Scientist: How does a nanobody grip a patch where greasy side chains sit among lysines and exposed backbone? The target is a bacterial DUF3846 domain-containing protein.

Its sequence is: MKEFEVTITETLQKSITVEAATREEAQAMVEEMWDKGDVVLDADHFVGAEFSCNDGQEIEADKPIEVLLVEPGQYARMTTIGSSLEDIQKVVGGYIQEAPFFRDPVTLVCNEEGKISGLPLNRAIRDDDGKIIDVVAGTFFICGAEGDHFSSIPKELQKKYEEKFKKPEAFLKMGRSIMAIPTEPTAANPKPDRKAPGMEL

The starting nanobody is: QVQLVETGGGLVQPGGSLKLSCAASGSISVIDFMGWYRQAPGKQRELVATMNNVGITLSEDSVKGRFTISRDNAKNTVYLQMNSLKPEDTAVYYCNADSVAELFEDYWGQGTQVTVSS

A model of the two together, with the target as the first chain:
């Protein structure tokens, strides 16, 4: 999608008959009449219009962005998504919530109603001491937090956040404590003969 | 306003079985964790078994293989099937429920007595 500037030029013409000794004198007389407002052109003197258009510029708000996509039960992965509000709402499956959990110039975007609507628990959010301070429900993504629109996660931060959210997590509660246990995706849990027997749900 | 109601406690001989039920009711829309704790006289309350809303469980070592936790999501009800009961299982058993949406609030039942007499 591009933004264009279209210029409309309208041409007005009016002929004035004057008596003078030379062509140059006649033109100057009419120029003076026009400068003084004695001769005025209006819509009755319209003879045509011309349209011109520039080459246009891409609209930044419509471009795809690179994000870290984090789906419940799956490895986190870098991917490209559309950056419109409609595109982003489709990714999280509803109205969005931005959560500024991080000191880096990134933000977390998730489903606003994910916890209360019963979306699967996804990942723990931890403070600098490693303590769980929140749990995100449903699919979320990490994107850039610069500007007034959604932007790509900065390249220098992609590996950091991919490692941070790499593995899916299972959650259990013991008293007032929540445990987040790293797991493997069900589809990525192959049947090699090296799995420990007796691990059950 | 969440209420937890335990049933199924009682007196049983060693080696016997009981099934505890806990039904949750009230104004909570999603219960993420349900579980069972027990407290014997003079002892601290301890975890027996817990289950999340997708069926992942954790049980205390002393009850593994004997107790089974299960859940009926449609009824917001959690069960504890207790087999091969021993005198040391005698305690008040409490139901617990919790929601990630209300991280710092948990809900407890009034408890049900289980007595295993030798």
């Amino acid at each position: 999608m591009k933004e264009f500037e279209v210029t409309i030029t309208e041409t007005l013409q009016k002929s004035i008959t004057v008596e003078a000794a030379t062509r140059e004198e006649a033109q100057a007389m009419v120029e003076e009449m026009w400068d003084k407002g004695d001769v005025v052109l209006d819509a009755d003197h319209f003879v045509g219009a011309e349209f011109s258009c520039n080459d246009g510029q891409e609209i930044e708000a419509d471009k795809p962005i690179e994000v870290l996509l984090v789906e419940p039960g799956q490895y986190a992965r870098m991917t490209t998504i559309g950056s419109s509000l409609e595109d982003i709402q489709k990714v999280v499956g509803g109205y969005i919530q931005e959560a500024p959990f991080f000191r880096d110039p990134v933000t977390l975007v998730c489903n606003e109603e994910g916890k209360i609507s019963g979306l699967p628990l996804n990942r723990a959010i931890r403070d600098d001491d490693g303590k769980i301070i929140d749990v995100v429900a449903g699919t979320f993504f990490i994107c850039g937090a610069e500007g007034d629109h959604f932007s790509s996660i900065p390249k220098e931060l992609q590996k950091k956040y991919e490692e941070k959210f790499k593995k899916p997590e299972a959650f259990l509660k013991m008293g007032r404590s929540i445990m987040a246990i790293p797991t493997e995706p069900t589809a990525a849990n192959p049947k090699p003969d090296r799995k420990a027997p007796g691990m059950e749900l | 306003q969440v209420q937890l109601v335990e049933t199924g406690g009682g007196l049983v001989q060693p080696g016997g079985s009981l099934k505890l039920s806990c039904a949750a009711s009230g104004s909570i829309s999603v219960i993420d964790f349900m579980g069972w704790y027990r407290q014997a006289p003079g002892k601290q309350r301890e975890l027996v078994a817990t289950m999340n809303n997708v069926g992942i469980t954790l049980s205390e070592d002393s009850v593994k293989g004997r107790f089974t936790i299960s859940r009926d999501n449609a009824k917001n009800t959690v069960y504890l099937q207790m087999n091969s009961l021993k005198p040391e299982d005698t305690a008040v058993y409490y139901c617990n429920a919790d929601s990630v949406a209300e991280l710092f609030e948990d809900y407890w039942g009034q408890g049900t007595q289980v007595t295993v007499s030798s």

Colleague: It has to cover nonpolar surface without stranding polar groups. Every structure and effect here is a computational prediction, not a measurement. Numbering runs sequentially along each chain, not by an antibody scheme.

Scientist: Take F33Y with T50L. Binder F33 rests against target F171, L172 and K173, while T50 hydrogen-bonds to the K173 backbone. Is predicted binding weaker or stronger?

Colleague: Much weaker, most likely, and no reliable pose emerges. Tyrosine's hydroxyl may crowd the site, or leucine may forfeit the hydrogen bond.

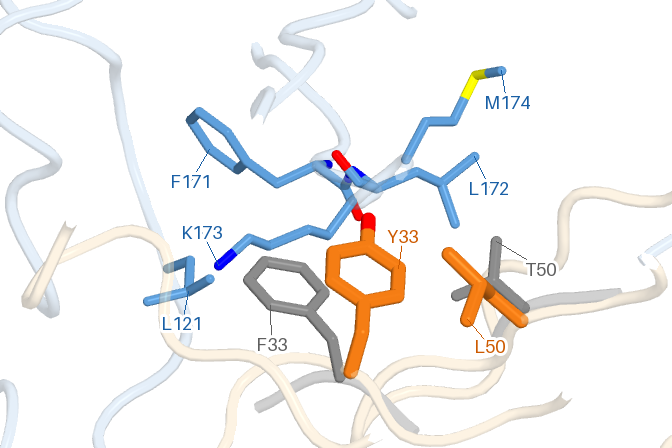
F33Y and T50L overlaid on the earlier pose near target F171, L172 and K173, with old side chains gray, new ones orange and target residues blue. The close-ups each come from a single predicted structure, whose polar contacts are dashed; the text goes by what most predictions agree on, which may be fewer bonds.

Scientist: If we swap in T50E and L103H, does the modelled hold change? Binder T50 has that backbone bond, and L103 grazes target I133, D134 and I178.

Colleague: Yes, it is predicted to loosen badly, again without a trustworthy pose. Threonine's space may be too tight for glutamate, though histidine could share the blame.

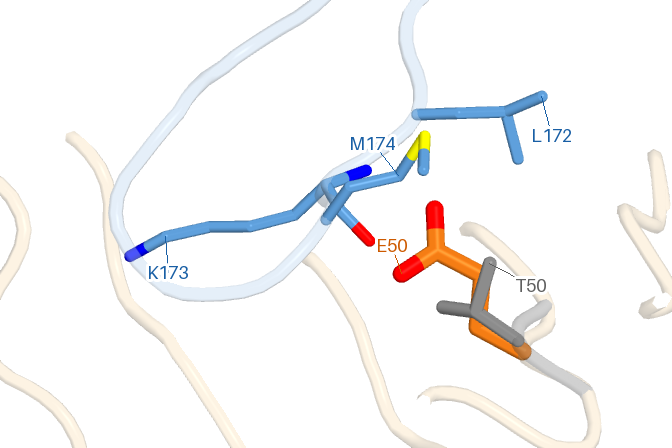
T50E overlaid on the earlier pose beside target L172, K173 and M174.

Scientist: How does D98A look? Binder D98, in CDR3, lies against target K173 and forms a salt bridge with it.

Colleague: Promising: predicted binding improves, making this the best design so far. A98 still touches K173, and binder S29 picks up target I116. Burying aspartate may cost more in lost water than the bridge repays, especially with binder D106 available to pair with that lysine.

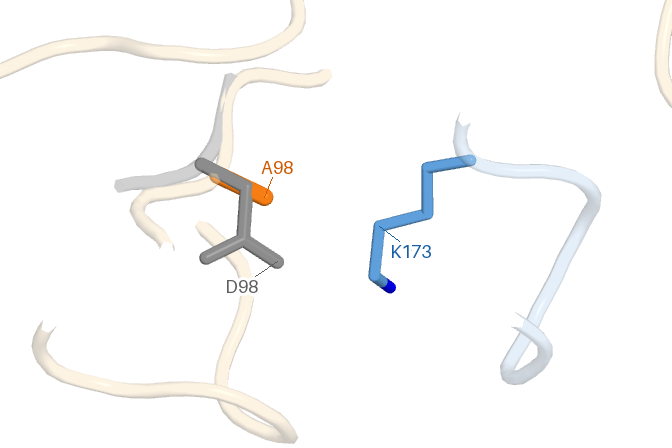
D98A beside target K173, with the earlier binder overlaid on the new pose.

Scientist: Is L58I with L103G predicted to bind more weakly or more strongly? Binder L58 contacts target M174, and L103 now contacts I178.

Colleague: More weakly, most likely. I58 turns to target L172, and G103 makes no lasting contact, although binder F104 reaches target V135. Giving up either nonpolar contact could explain it.

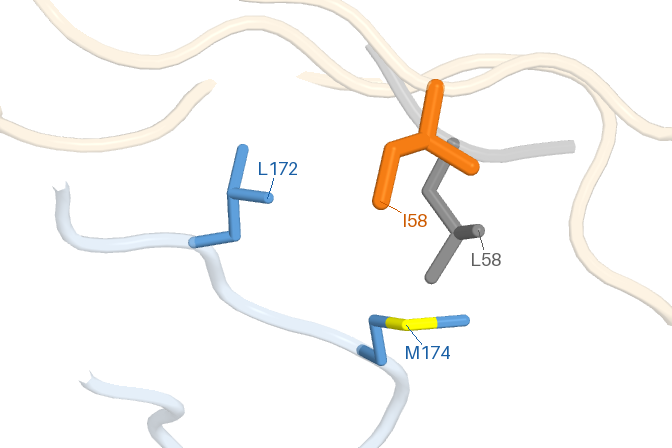
L58I near target L172 and M174.

Scientist: Do I28V and D32L change the predicted grip? Binder I28 has no stable contact, while D32 now touches target L121 and forms a salt bridge with R194.

Colleague: Yes, the modelled grip weakens. V28 stays uninvolved, and L32 keeps only L121. The binder shifts: L103 gains contacts, but V100 leaves target L121 and V135. Position 32 may prefer a polar group, though it isn't changed alone.

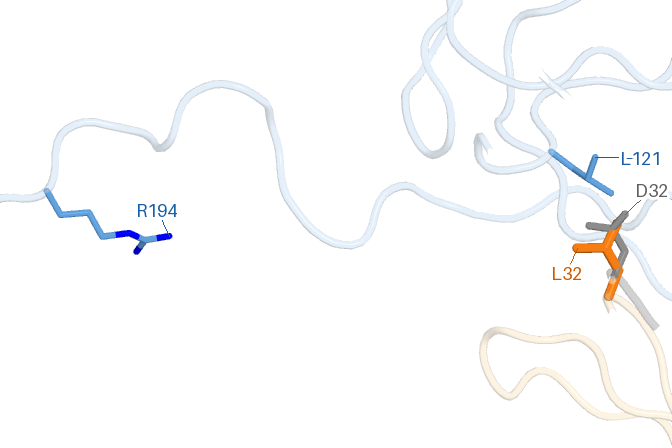
D32L near target L121 and R194.

Scientist: How does D32K look, reversing the charge beside target L121 and R194?

Colleague: Very poor; predicted binding deteriorates sharply. K32 hydrogen-bonds to the target backbone at G118 and L119, but the pose moves, costing contacts with I116 and V135. A long cation probably sits badly near R194.

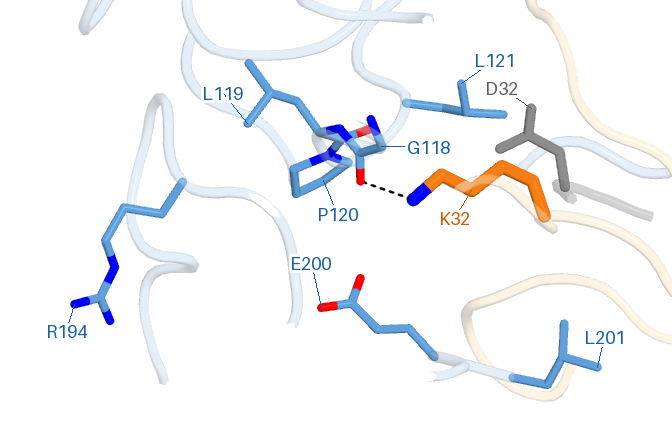
D32K among target G118, L119, L121 and R194.

Scientist: With S29E and L103Y, is computed binding weaker or stronger? Binder S29 touches target I116, and L103 touches I178.

Colleague: Probably neither; roughly equal, so the best design so far stands. E29 only brushes I116, and Y103 finds no regular partner. Both original contacts seem expendable, unless the effects cancel.

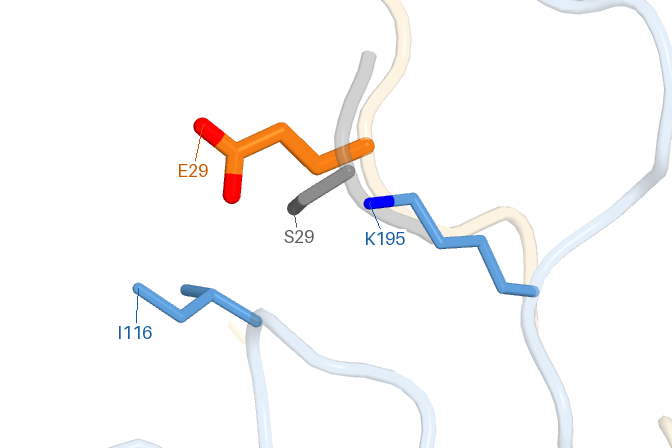
S29E near target I116 and K195.

Scientist: What about D32L with D106G? Binder D32 meets target L121 and R194, and D106 pairs with K173. Any change in the expected hold?

Colleague: Yes, a large predicted loss. Both salt bridges vanish, and the binder shifts, pulling V100 off target L121 and V135. A new bridge from binder E105 to target R176 doesn't compensate. This fares worse than the earlier D32L variant, suggesting that D106 matters.

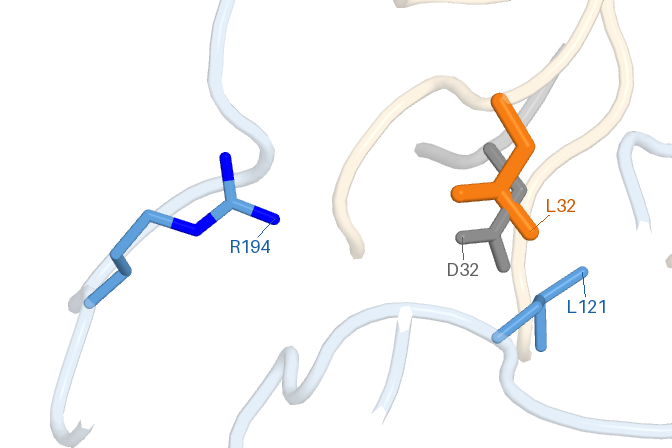
D32L beside target L121 and R194.

Scientist: How does I28D with I31R look? Neither binder isoleucine consistently touches the target.

Colleague: Poor; predicted binding deteriorates. The replacements make no stable contacts either, yet the pose changes: binder D32 leaves target L121, and D106 trades K173 for R176. Perhaps the isoleucines help shape CDR1.

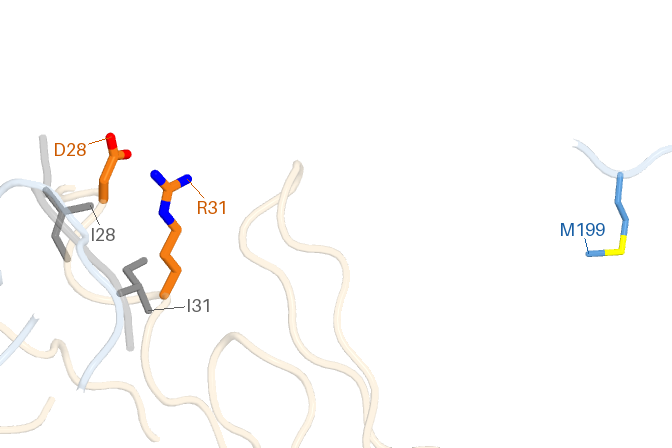
I28D and I31R, with target M199.

Scientist: Binder N53, in CDR2, lies against target R194. Would N53Y make predicted binding weaker or stronger?

Colleague: Weaker, most likely. Y53 keeps R194 and adds target L121, including a backbone hydrogen bond, while binder S29 loses I116. The contacts don't readily explain the decline.

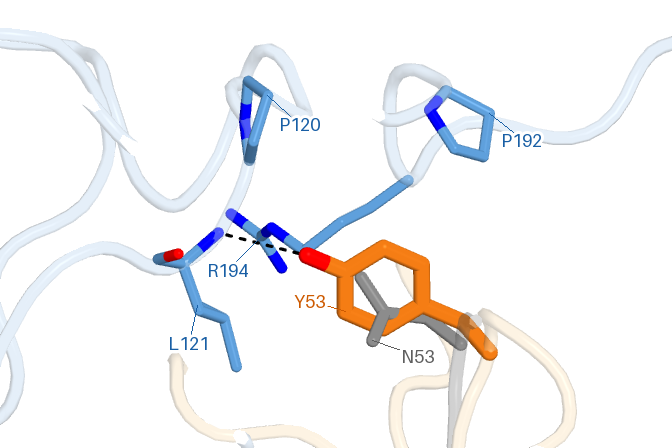
N53Y near target L121 and R194.

Scientist: Do T50E and N53W alter the modelled hold? Here binder T50 only skims target L172 and K173, and N53 touches R194.

Colleague: Yes, it is predicted to be far weaker. E50 meets K173 without a salt bridge. W53 touches target R194 and K195 and bonds to the D193 backbone, but binder D32 loses L121 and S29 loses I116. Bulk at either position may be responsible.

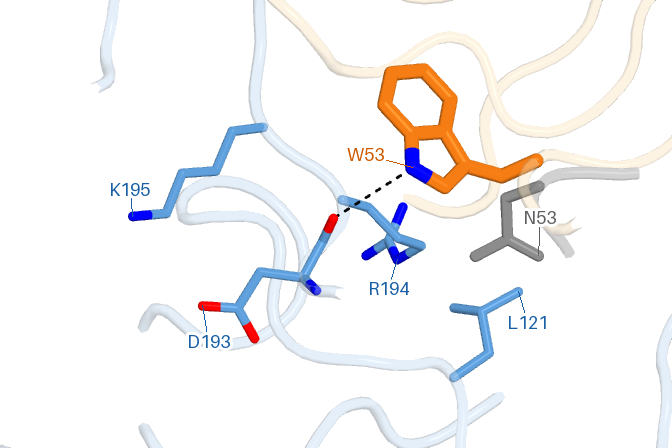
N53W near target D193, R194 and K195.

Scientist: How does D32N with T57S look? Binder D32 has its L121 contact and R194 bridge, and T57 has no regular partner.

Colleague: Promising: predicted binding improves, and this becomes the best design so far. In a shifted pose, N32 keeps target L121 without the bridge, and S57 brushes L172. Asparagine preserves aspartate's size and polarity, which may matter more than charge, but this pair alone can't assign credit.

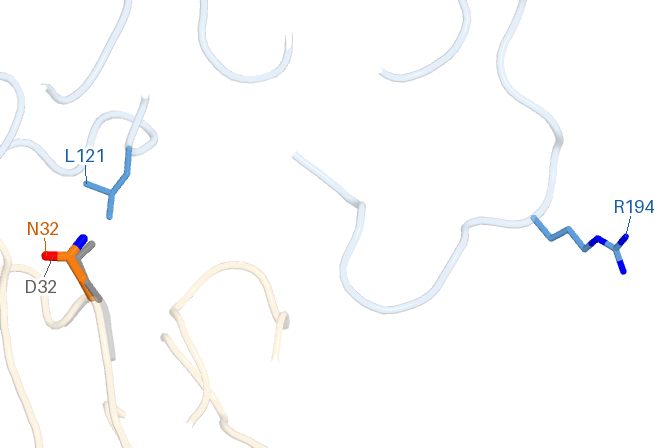
D32N near target L121 and R194.

Scientist: Binder E105 makes no lasting contact. Would E105Q leave computed binding weaker or stronger?

Colleague: Probably neither; roughly equal, so we keep glutamate. Q105 is also unengaged, so the charge seems unimportant. Binder L103 slips off target I178 at no evident cost.

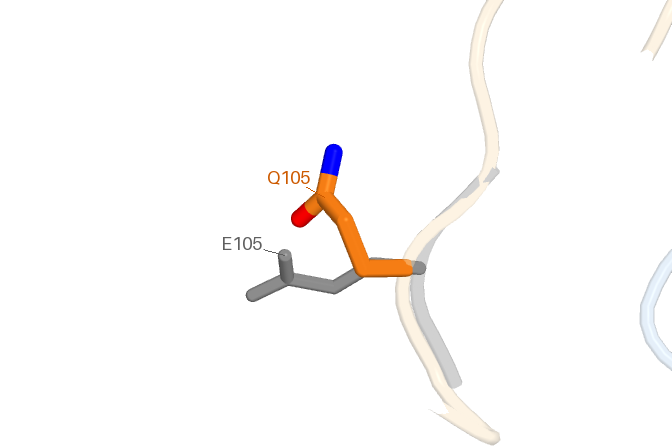
E105Q, with no target residue close enough to draw.

Scientist: Does F33Y with V54F change the expected grip? Binder F33 now nestles among target F171, L172, K173 and I178, while V54 has no stable contact.

Colleague: Yes, predicted binding falls steeply, with no dependable pose. Both F33Y variants behave this way, suggesting little room for a hydroxyl, although each carries another substitution.

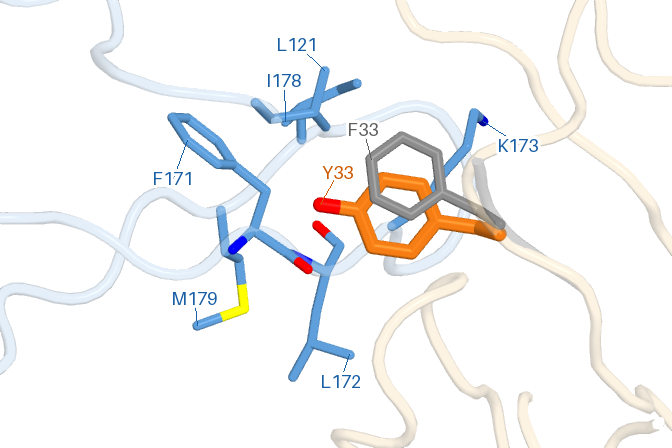
F33Y overlaid on the earlier pose among target F171, L172, K173 and I178.

Scientist: How does D106E look? Binder D106 forms the salt bridge with target K173.

Colleague: Poor; predicted binding deteriorates. E106 keeps the bridge and leans on K173, but the pose shifts, with binder F104 replacing L103 against target I178. The extra methylene may force a less favorable fit.

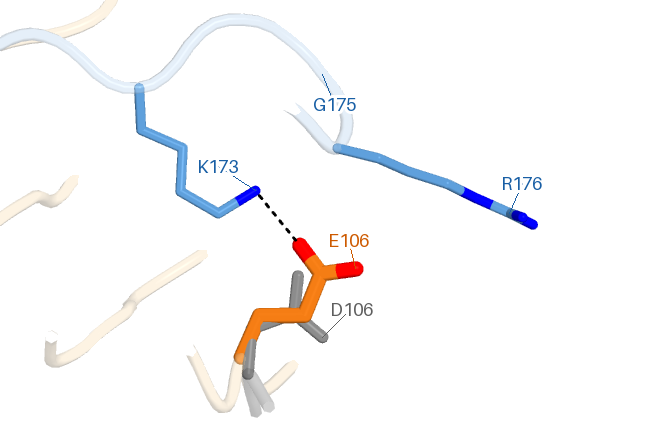
D106E near target K173, G175 and R176.

Scientist: Binder S57 lightly touches target L172. If we revert it with S57T, is predicted binding weaker or stronger?

Colleague: Weaker, most likely. T57 loses that touch, although binder A101 gains target K115. This isolates a benefit of serine alongside N32, perhaps because an unbranched residue lets CDR2 settle better.

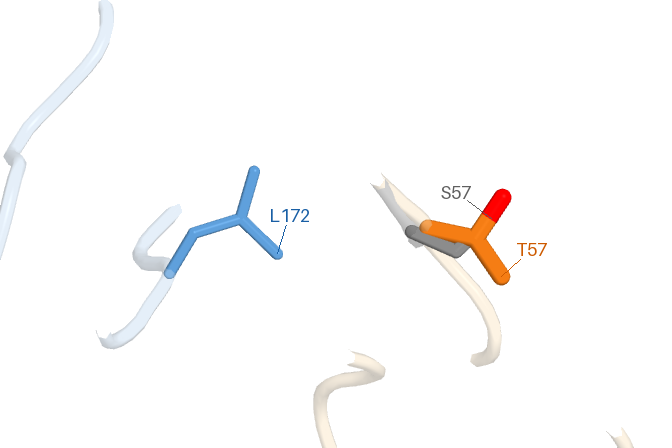
S57T near target L172.

Scientist: If we swap in S29L and I56L, does the modelled hold change? Binder S29 now has no stable contact, and I56 rests on target L172.

Colleague: Yes, it is predicted to hold on better, and both substitutions stay. L29 remains unengaged, and L56 still covers L172. Leucine may fit there more comfortably, but the contacts don't reveal which substitution helps.

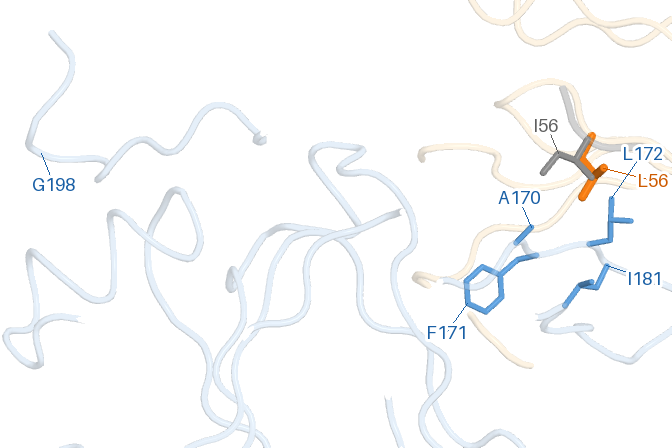
I56L near target F171, L172 and I181.

Scientist: Which design comes out best overall?

Colleague: That one, carrying S29L, D32N, I56L, T57S and D98A. It has a confidently modelled interface and is predicted to bind far better than the starting nanobody.

Its sequence is: QVQLVETGGGLVQPGGSLKLSCAASGSILVINFMGWYRQAPGKQRELVATMNNVGLSLSEDSVKGRFTISRDNAKNTVYLQMNSLKPEDTAVYYCNAASVAELFEDYWGQGTQVTVSS

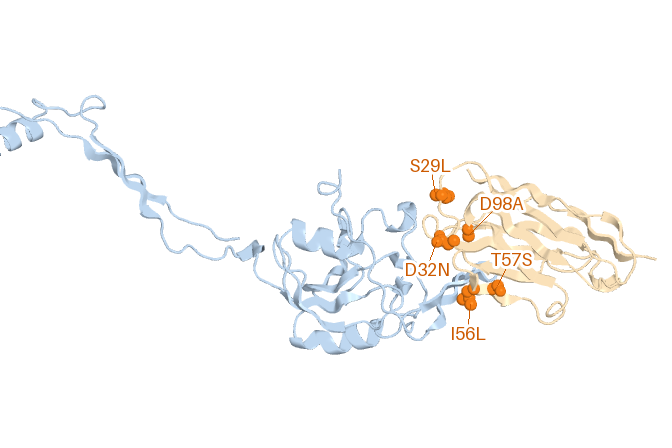
The whole final complex, with the target pale blue, the binder pale orange and side chains that differ from the start as orange spheres.

Scientist: So what does this target want from a binder?

Colleague: The predictions favor a close fit along target F171 to G175. Binder N52, T50 and Y37 hydrogen-bond to that backbone, while F33, L56, L58 and L47 supply nonpolar cover. Target K173 does best with a small neutral A98 against it and a short acidic D106 as its partner. Near target L121, the predictions favor a compact polar residue at binder 32, with V100 adding nonpolar contact. Serine suits position 57, while 29 and 105 seem tolerant.

They argue against lysine at 32, glutamate at 106 and tyrosine at 53. With less certainty, because the substitutions come in pairs, avoid tyrosine at 33, leucine at 32, larger residues at 50, and charging 28 and 31. An extra hydrogen bond or salt bridge is no guarantee of better predicted binding here.